Interface swaps in an antibody Fv designed against a Lactococcus formosensis site-specific integrase

Target integrase sequence: MEISIQSAIQEMLFDNKARGLSKNTIIFREKILKVFSVFLCQNDILNINEIKPIHVKQYLVNRLEYGYSETSVNAHLRDIRALFA

Starting Fv: VH: DVQLQESGPSLVKPSQTLSLTCSVTGDSKKRNVVSWIRKFPGNRLEYMGYVLSNGLTGYNPSLKSRISITRDTSKNQYYLDLNSVTTEDTATYYCANDDFDYWGQGTLVTVSA VL: DIVLTQSPATLSVTPGNSVSLSCRASQSVEGVLHWYQQKSHESPRLLIKAASTLESGIPSRFSGSGSGTDFTLSINSVETEDFGMYFCQQALDEPVTFGGGTKLEIK

This is the structural model for those sequences.
Amino acid sequence: MEISIQSAIQEMLFDNKARGLSKNTIIFREKILKVFSVFLCQNDILNINEIKPIHVKQYLVNRLEYGYSETSVNAHLRDIRALFA
Amino acid sequence: DVQLQESGPSLVKPSQTLSLTCSVTGDSKKRNVVSWIRKFPGNRLEYMGYVLSNGLTGYNPSLKSRISITRDTSKNQYYLDLNSVTTEDTATYYCANDDFDYWGQGTLVTVSA
Amino acid sequence: DIVLTQSPATLSVTPGNSVSLSCRASQSVEGVLHWYQQKSHESPRLLIKAASTLESGIPSRFSGSGSGTDFTLSINSVETEDFGMYFCQQALDEPVTFGGGTKLEIK
């Protein structure tokens, strides 16, 4: 059974709301995961089960080359890892 | 390489819907995201929004109630609809690919009674 | 929205001289700042991404520097083909925003 990246993100965000995470935390996380999903779509990755550790590494390197700080890239990594938790 | 070209009417009346088409050819890996950007008289650029190859969209909040960006996979065409236009929507409209390294030539749309 | 302020609005230069164009952000955009050139009747062309990375095919007389809120595009020995509009763009935070532009014109 294939699950789209967007469905997985929405399920996680709903779960975050049910656990009582703040509105600002959820908004920030949604923004980060949206950027990640765009990157994955650009690389023809559309389903959550297609994502491999190498794709996450490629994303983080891509963000650094795009001008993001290491602090920002680390925040992105934390939210990406939460998607798979 | 990818090529993009905008098309549509050059004149639209106030309160109508502005509808434009972006036709994309070339490298399929460089057209997974298509964005729309407009340039107003006086050279101000505004990012309008995007559509992904899977149909998902993101819109500038300033336009969210009026904008729709869609695609037709079979034609490699991407569409911009902007509802309820006013003379302040007069601009040159561009489509661009991933990361804005390829842009269409732009089309001037004038909103006038 | 992050506001990008470009200065000067117009810059007159004699070909052969060097110029610097300023872009200042209302809040830190880290290094996620890109520069575009737009000549008359043409589409914008990406010159520099990530503040300082020169795009493939762009002449080496173009360079970029800065981080945070203050950014500079430099053109060493301006050529007649360089006249036109220059825009900065931040893509750190949505919505993506552009500066108001600097017009580079012949003196």

The site comprised a helical face running from K31 to Q42, nearby Q6 and D44, and a second patch from R63 to S72 that includes the G67–S69 loop. Initially, VH covered K34, V38, C41 and Q42, while VL surrounded Y66 and Y68 and hydrogen-bonded to the loop. Binder residues are marked VH or VL, unmarked residues belong to the target, and numbering is sequential along each chain.

All structures and binding effects described here were computed rather than measured. Each variant was made from the best design so far, called the parent. Because swaps came in groups, explanations involving any single swap are inferences.

(1) The combination of VH G58S, VH D99I, VL G31R and VL D93Q was predicted to reduce affinity compared with the starting design. VH S58 gained a hydrogen bond to K34, and VL R31 added packing against G67 while keeping the backbone bond there. However, VH Y50 lost its contact with K34, and two peripheral carboxylates were removed, which may have outweighed the gains. The parent was retained.

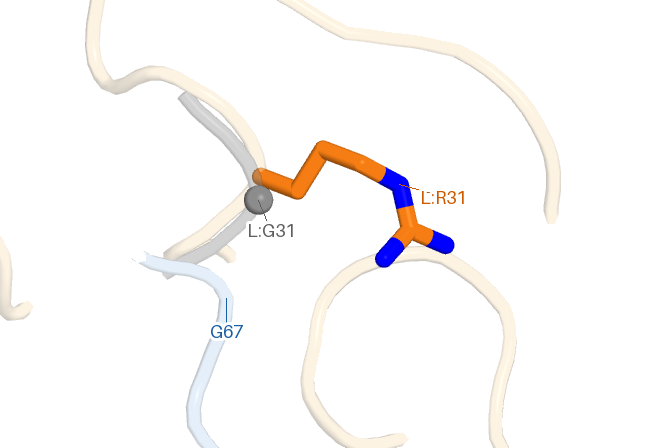
VL G31R beside target G67, with the old side chain gray, the new one orange and target residues blue. Here and below, any dashes link polar atoms that lie close in one sampled model; the text goes by what most predictions agree on, which may be fewer bonds.

(2) For the variant with VH N54Q, VL A50V, VL A91T and VL E94W, predicted affinity declined sharply. No reliable pose emerged, and the swaps were discarded. In the parent, both VL alanines lay against Y66, where branched side chains may not have fitted. The tryptophan also removed the charge that had paired VL E94 with K34.

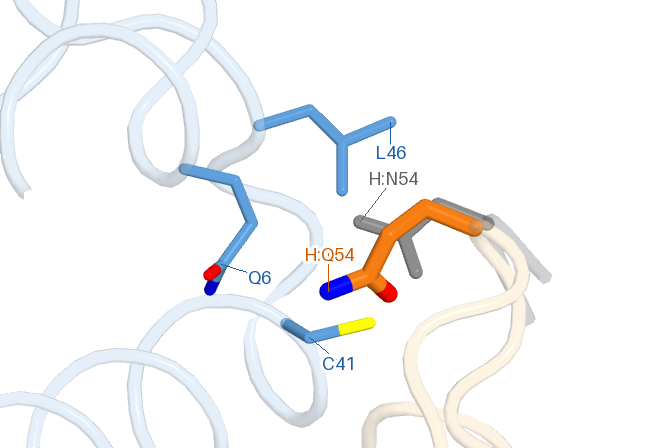
VH N54Q, laid onto the parent's pose, near target Q6, C41 and L46.

(3) The computed effect of VH R31N, VH G55E, VH D98Y and VL G31K on binding was positive. VH N31 settled against C41 and L46, whereas the arginine had made no stable contact. VH Y98 exchanged the aspartate's contact with Q42 for one with V38, a nonpolar surface suited to an aromatic ring. VL K31 kept the backbone bond to G67 and added packing, much as arginine had in variant 1, while VH E55 found no steady partner. This variant became the parent.

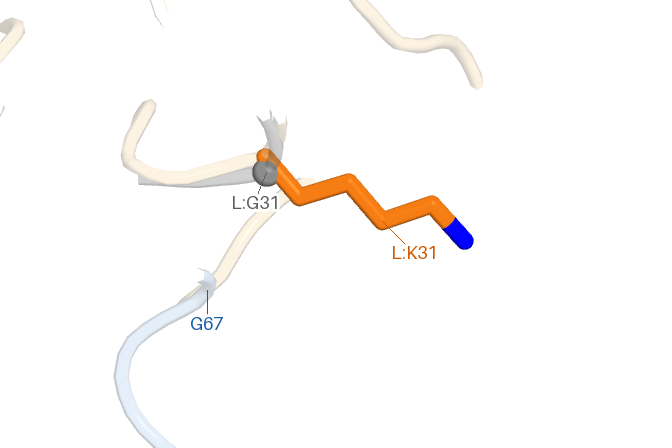
VL G31K beside target G67.

(4) With VH V33L, VH E55M and VL V32S, modelled binding deteriorated relative to the parent. VH L33 formed a backbone hydrogen bond to Q42 but gave up the valine's packing against V38 and C41. VL S32 similarly traded packing against Y66 for hydrogen bonds to the target backbone, and VH M55 remained unengaged. The new polar contacts apparently did not repay the lost nonpolar ones, and the parent stood.

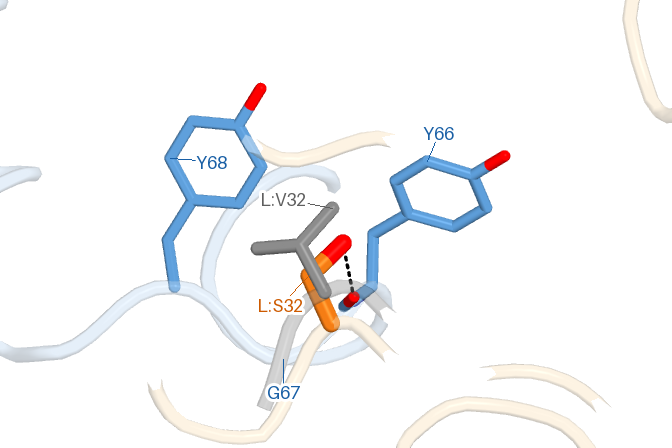
VL V32S with target Y66, G67 and Y68.

(5) Together, VH V33I, VH L52E, VL E30D and VL L92P were predicted to lower affinity. VH E52 hydrogen-bonded to S37 but no longer covered V38. VL P92 only grazed Y68, and neighboring VL A91 lost its contacts with both tyrosines. VL D30 preserved the glutamate's hydrogen bonds, so reduced packing seemed the likelier cause. None of the swaps was kept.

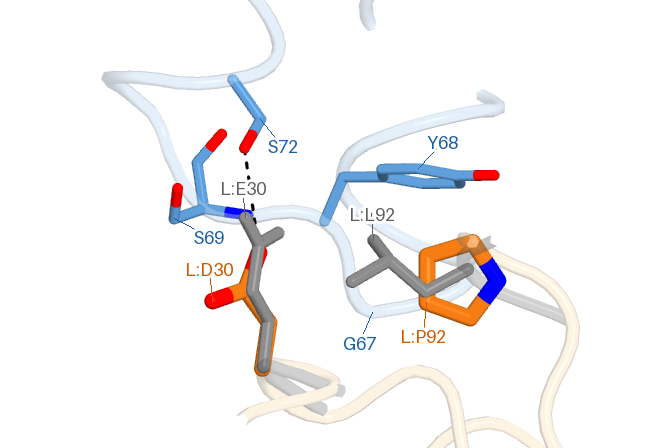
VL E30D and VL L92P with target G67, Y68, S69 and S72.

(6) For the variant with VH N32M, VH L52A and VL A91G, computed affinity improved. VH A52 retained only C41 of the leucine's partners, VL G91 stopped packing against Y66, and VH M32 made no persistent contact. These local changes did not explain the gain, although smaller side chains may have let the chains settle differently, since VH D99 now formed a salt bridge with R63. All three swaps were carried forward.

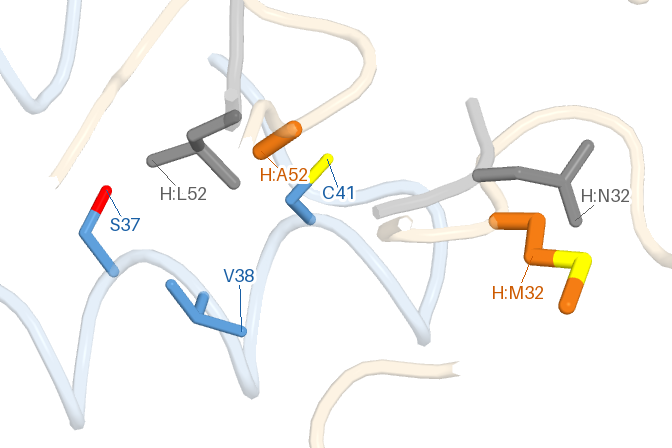
VH L52A and VH N32M with target S37, V38 and C41.

(7) The predicted effect of VL E30A, VL V32Q and VL D93Q on binding was strongly negative. Alanine could not maintain the hydrogen bonds to S69 and S72, VL Q32 lost contact with Y66, and VL Q93 gave up a salt bridge to target K31. Nearby hydrogen bonds to Y66, G67 and Y68 also disappeared, suggesting that VL had loosened along the whole loop. The parent was retained.

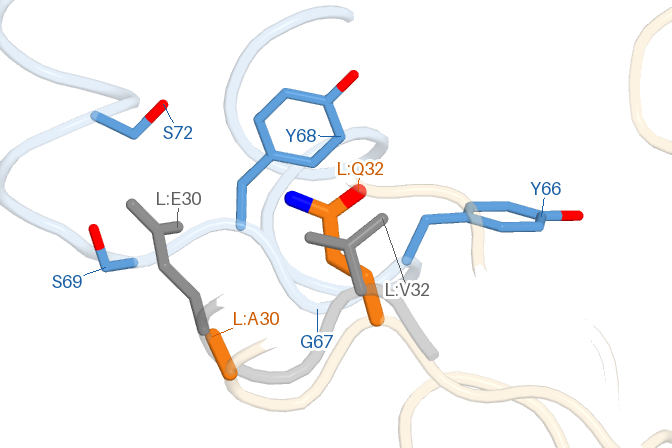
VL V32Q and VL E30A with target Y66–S69 and S72.

(8) With VH S53W, VL V32I, VL K49R and VL A50Y, modelled binding deteriorated greatly. The Fv could not be placed with confidence and was set aside. Every swap added bulk, and VL V32 and VL A50 had already rested against Y66, so crowding around that ring was a plausible cause.

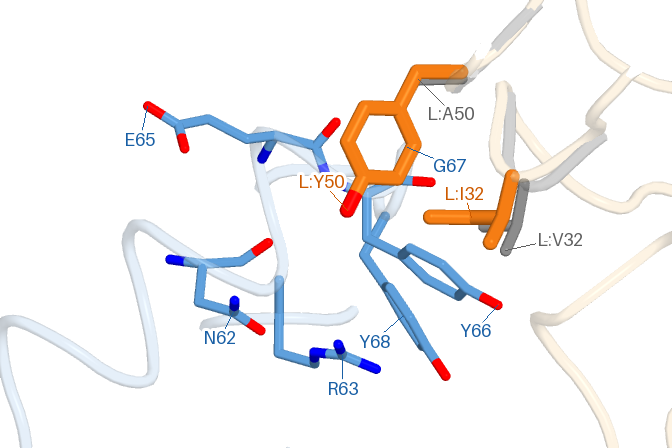
VL V32I and VL A50Y, laid onto the parent's pose, near target R63, E65, Y66 and Y68.

(9) The set VH Y98V, VH D99N, VL V32L and VL H34F was predicted to reduce affinity substantially. Its pose was too uncertain to interpret, and the parent stood. Asparagine lacks the charge that had paired VH D99 with R63, and phenylalanine cannot reproduce the hydrogen bond from VL H34 to Y66. Either loss could have contributed.

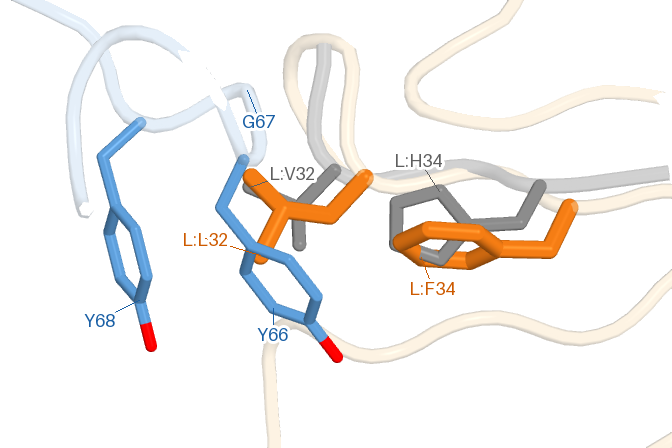
VL V32L and VL H34F with target Y66, G67 and Y68.

(10) For the variant with VH S53L, VH L56A, VH Y98F and VL H34T, predicted affinity fell steeply. VH L53 gained packing against C41, and VH F98 still met V38. The damage more probably came from the shortened side chains: VH A56 lost the leucine's contact with K34, and VL T34 neither packed against Y66 nor hydrogen-bonded to it. The swaps were dropped.

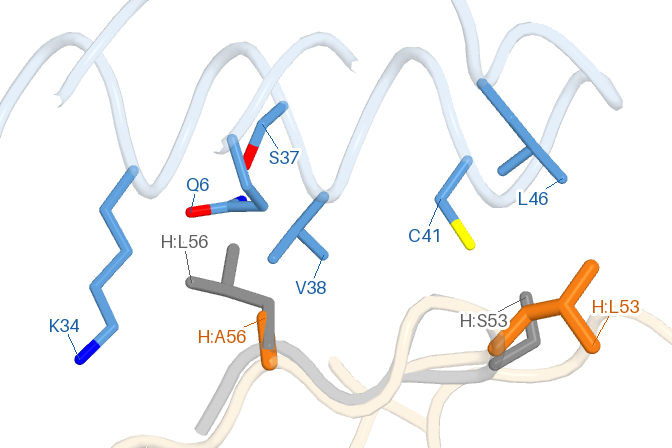
VH L56A and VH S53L with target Q6, K34, V38 and C41.

(11) The modelled effect of VH V33A, VH N54K, VL E30D and VL E94F on binding was favorable. VL D30 kept the hydrogen bonds to S69 and S72 while packing against Y68 and S69, suggesting that the shorter acid fitted snugly. The backbones of VH A33 and VL F94 bonded to target Q42 and K31, respectively. VH K54 had no steady partner, but VH K30 now reached D44 and VH E55 bonded to S4. Since VL E30D had also appeared in variant 5, it did not guarantee a gain. This variant became the parent.

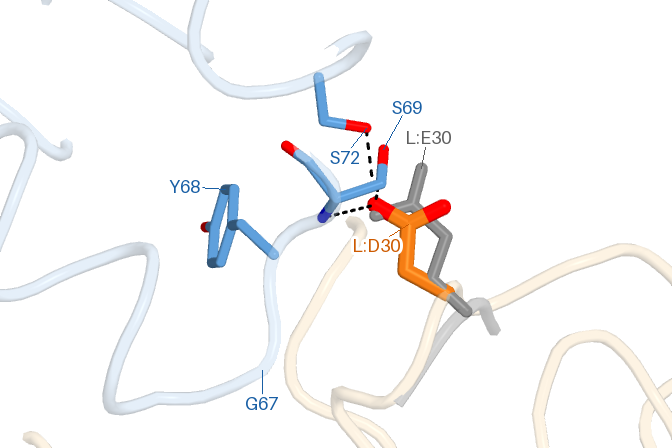
VL E30D with target G67, Y68, S69 and S72.

(12) With VH Y98L, VH D99A and VL F94L, computed binding weakened relative to the parent. VH A99 lost the salt bridge to R63 and all contact with Y66, VH L98 scarcely reached V38, and VL L94 lacked the backbone bond to target K31. The smaller CDR-H3 residues seemed unable to span the two patches, and the parent was kept.

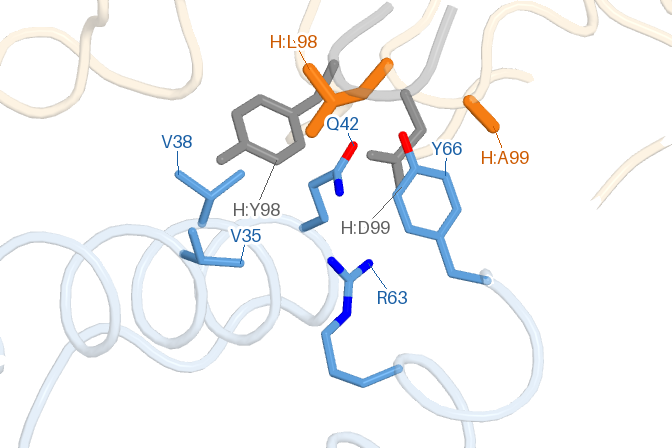
VH Y98L and VH D99A with target V38, Q42, R63 and Y66.

(13) Combining VL D30Q, VL H34N, VL L92N and VL D93N was predicted to diminish affinity. VL Q30 preserved the hydrogen bonds to S69 and S72 without a charge. The asparagines, however, lost the contact with Y66, most of the packing against Y68 and the salt bridge to target K31, respectively. Small neutral amides appeared to be poor substitutes for a ring, a hydrophobe and an acid. The parent remained.

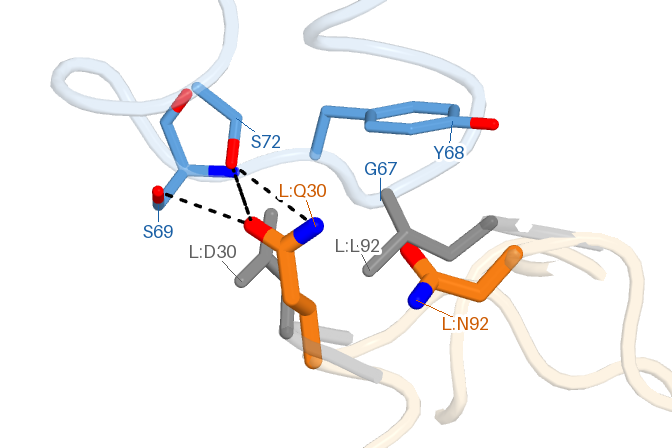
VL D30Q and VL L92N with target G67, Y68, S69 and S72.

(14) For the variant with VH Y50K, VH L56I, VH D99S and VL G91P, expected affinity declined severely. No dependable complex was obtained, and the swaps were rejected. Possible causes included a charge replacing the ring against V38, loss of the acid facing R63, and a proline constraining CDR-L3 beside the target tyrosines.

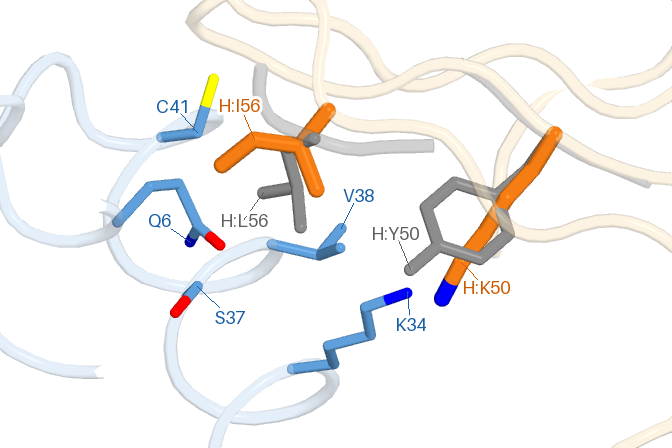
VH L56I and VH Y50K, laid onto the parent's pose, near target Q6, K34, S37 and V38.

(15) The predicted effect of VH K29N, VH L56F, VH T57S and VL D30W on binding was markedly negative. VL W30 lay against Y68, S69 and S72 but made none of the aspartate's hydrogen bonds, suggesting that bulk could not replace polar pairing there. VH F56 shifted from V38 to C41, VH S57 lost the backbone bond to K34, and VH N29 no longer met Q42. The parent was retained.

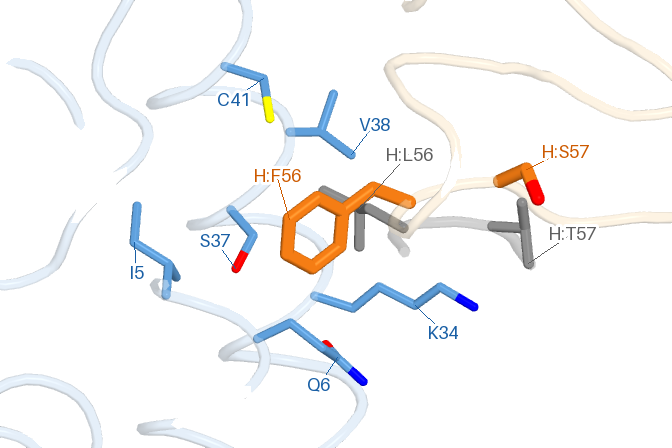
VH L56F and VH T57S with target Q6, K34, S37, V38 and C41.

The best design was variant 11, which also inherited the swaps of variants 3 and 6. It had a confidently modelled interface and was predicted to bind far better than the starting Fv.

Final Fv: VH: DVQLQESGPSLVKPSQTLSLTCSVTGDSKKNMAVSWIRKFPGNRLEYMGYVASKELTGYNPSLKSRISITRDTSKNQYYLDLNSVTTEDTATYYCANYDFDYWGQGTLVTVSA VL: DIVLTQSPATLSVTPGNSVSLSCRASQSVDKVLHWYQQKSHESPRLLIKAASTLESGIPSRFSGSGSGTDFTLSINSVETEDFGMYFCQQGLDFPVTFGGGTKLEIK

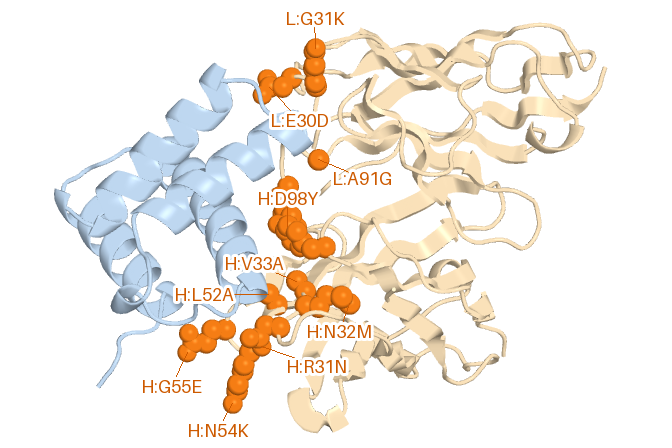
The final complex, with the target pale blue, the binder pale orange and side chains differing from the start as orange spheres.

Overall, the predictions favored a close fit around Y66 and Y68, flanked by acidic residues. The tyrosines were held by nonpolar VL V32 and VL L92, the hydrogen-bonding ring of VL H34 and small VL A50, while the VL K31 backbone paired with G67. Among the acids, VL D30 accepted hydrogen bonds from S69 and S72, VH D99 paired with R63, and VL D93 paired with target K31. On the helix, the favored arrangement covered V38 with aromatic VH Y50 and VH Y98 and aliphatic VH L56, alongside compact residues at VH 31, 33 and 52. Although no swap was tested alone, the predictions argued against neutralizing those acids, replacing VL V32 or VL H34, enlarging VL 50 or VL 91, and trading nonpolar packing for extra hydrogen bonds.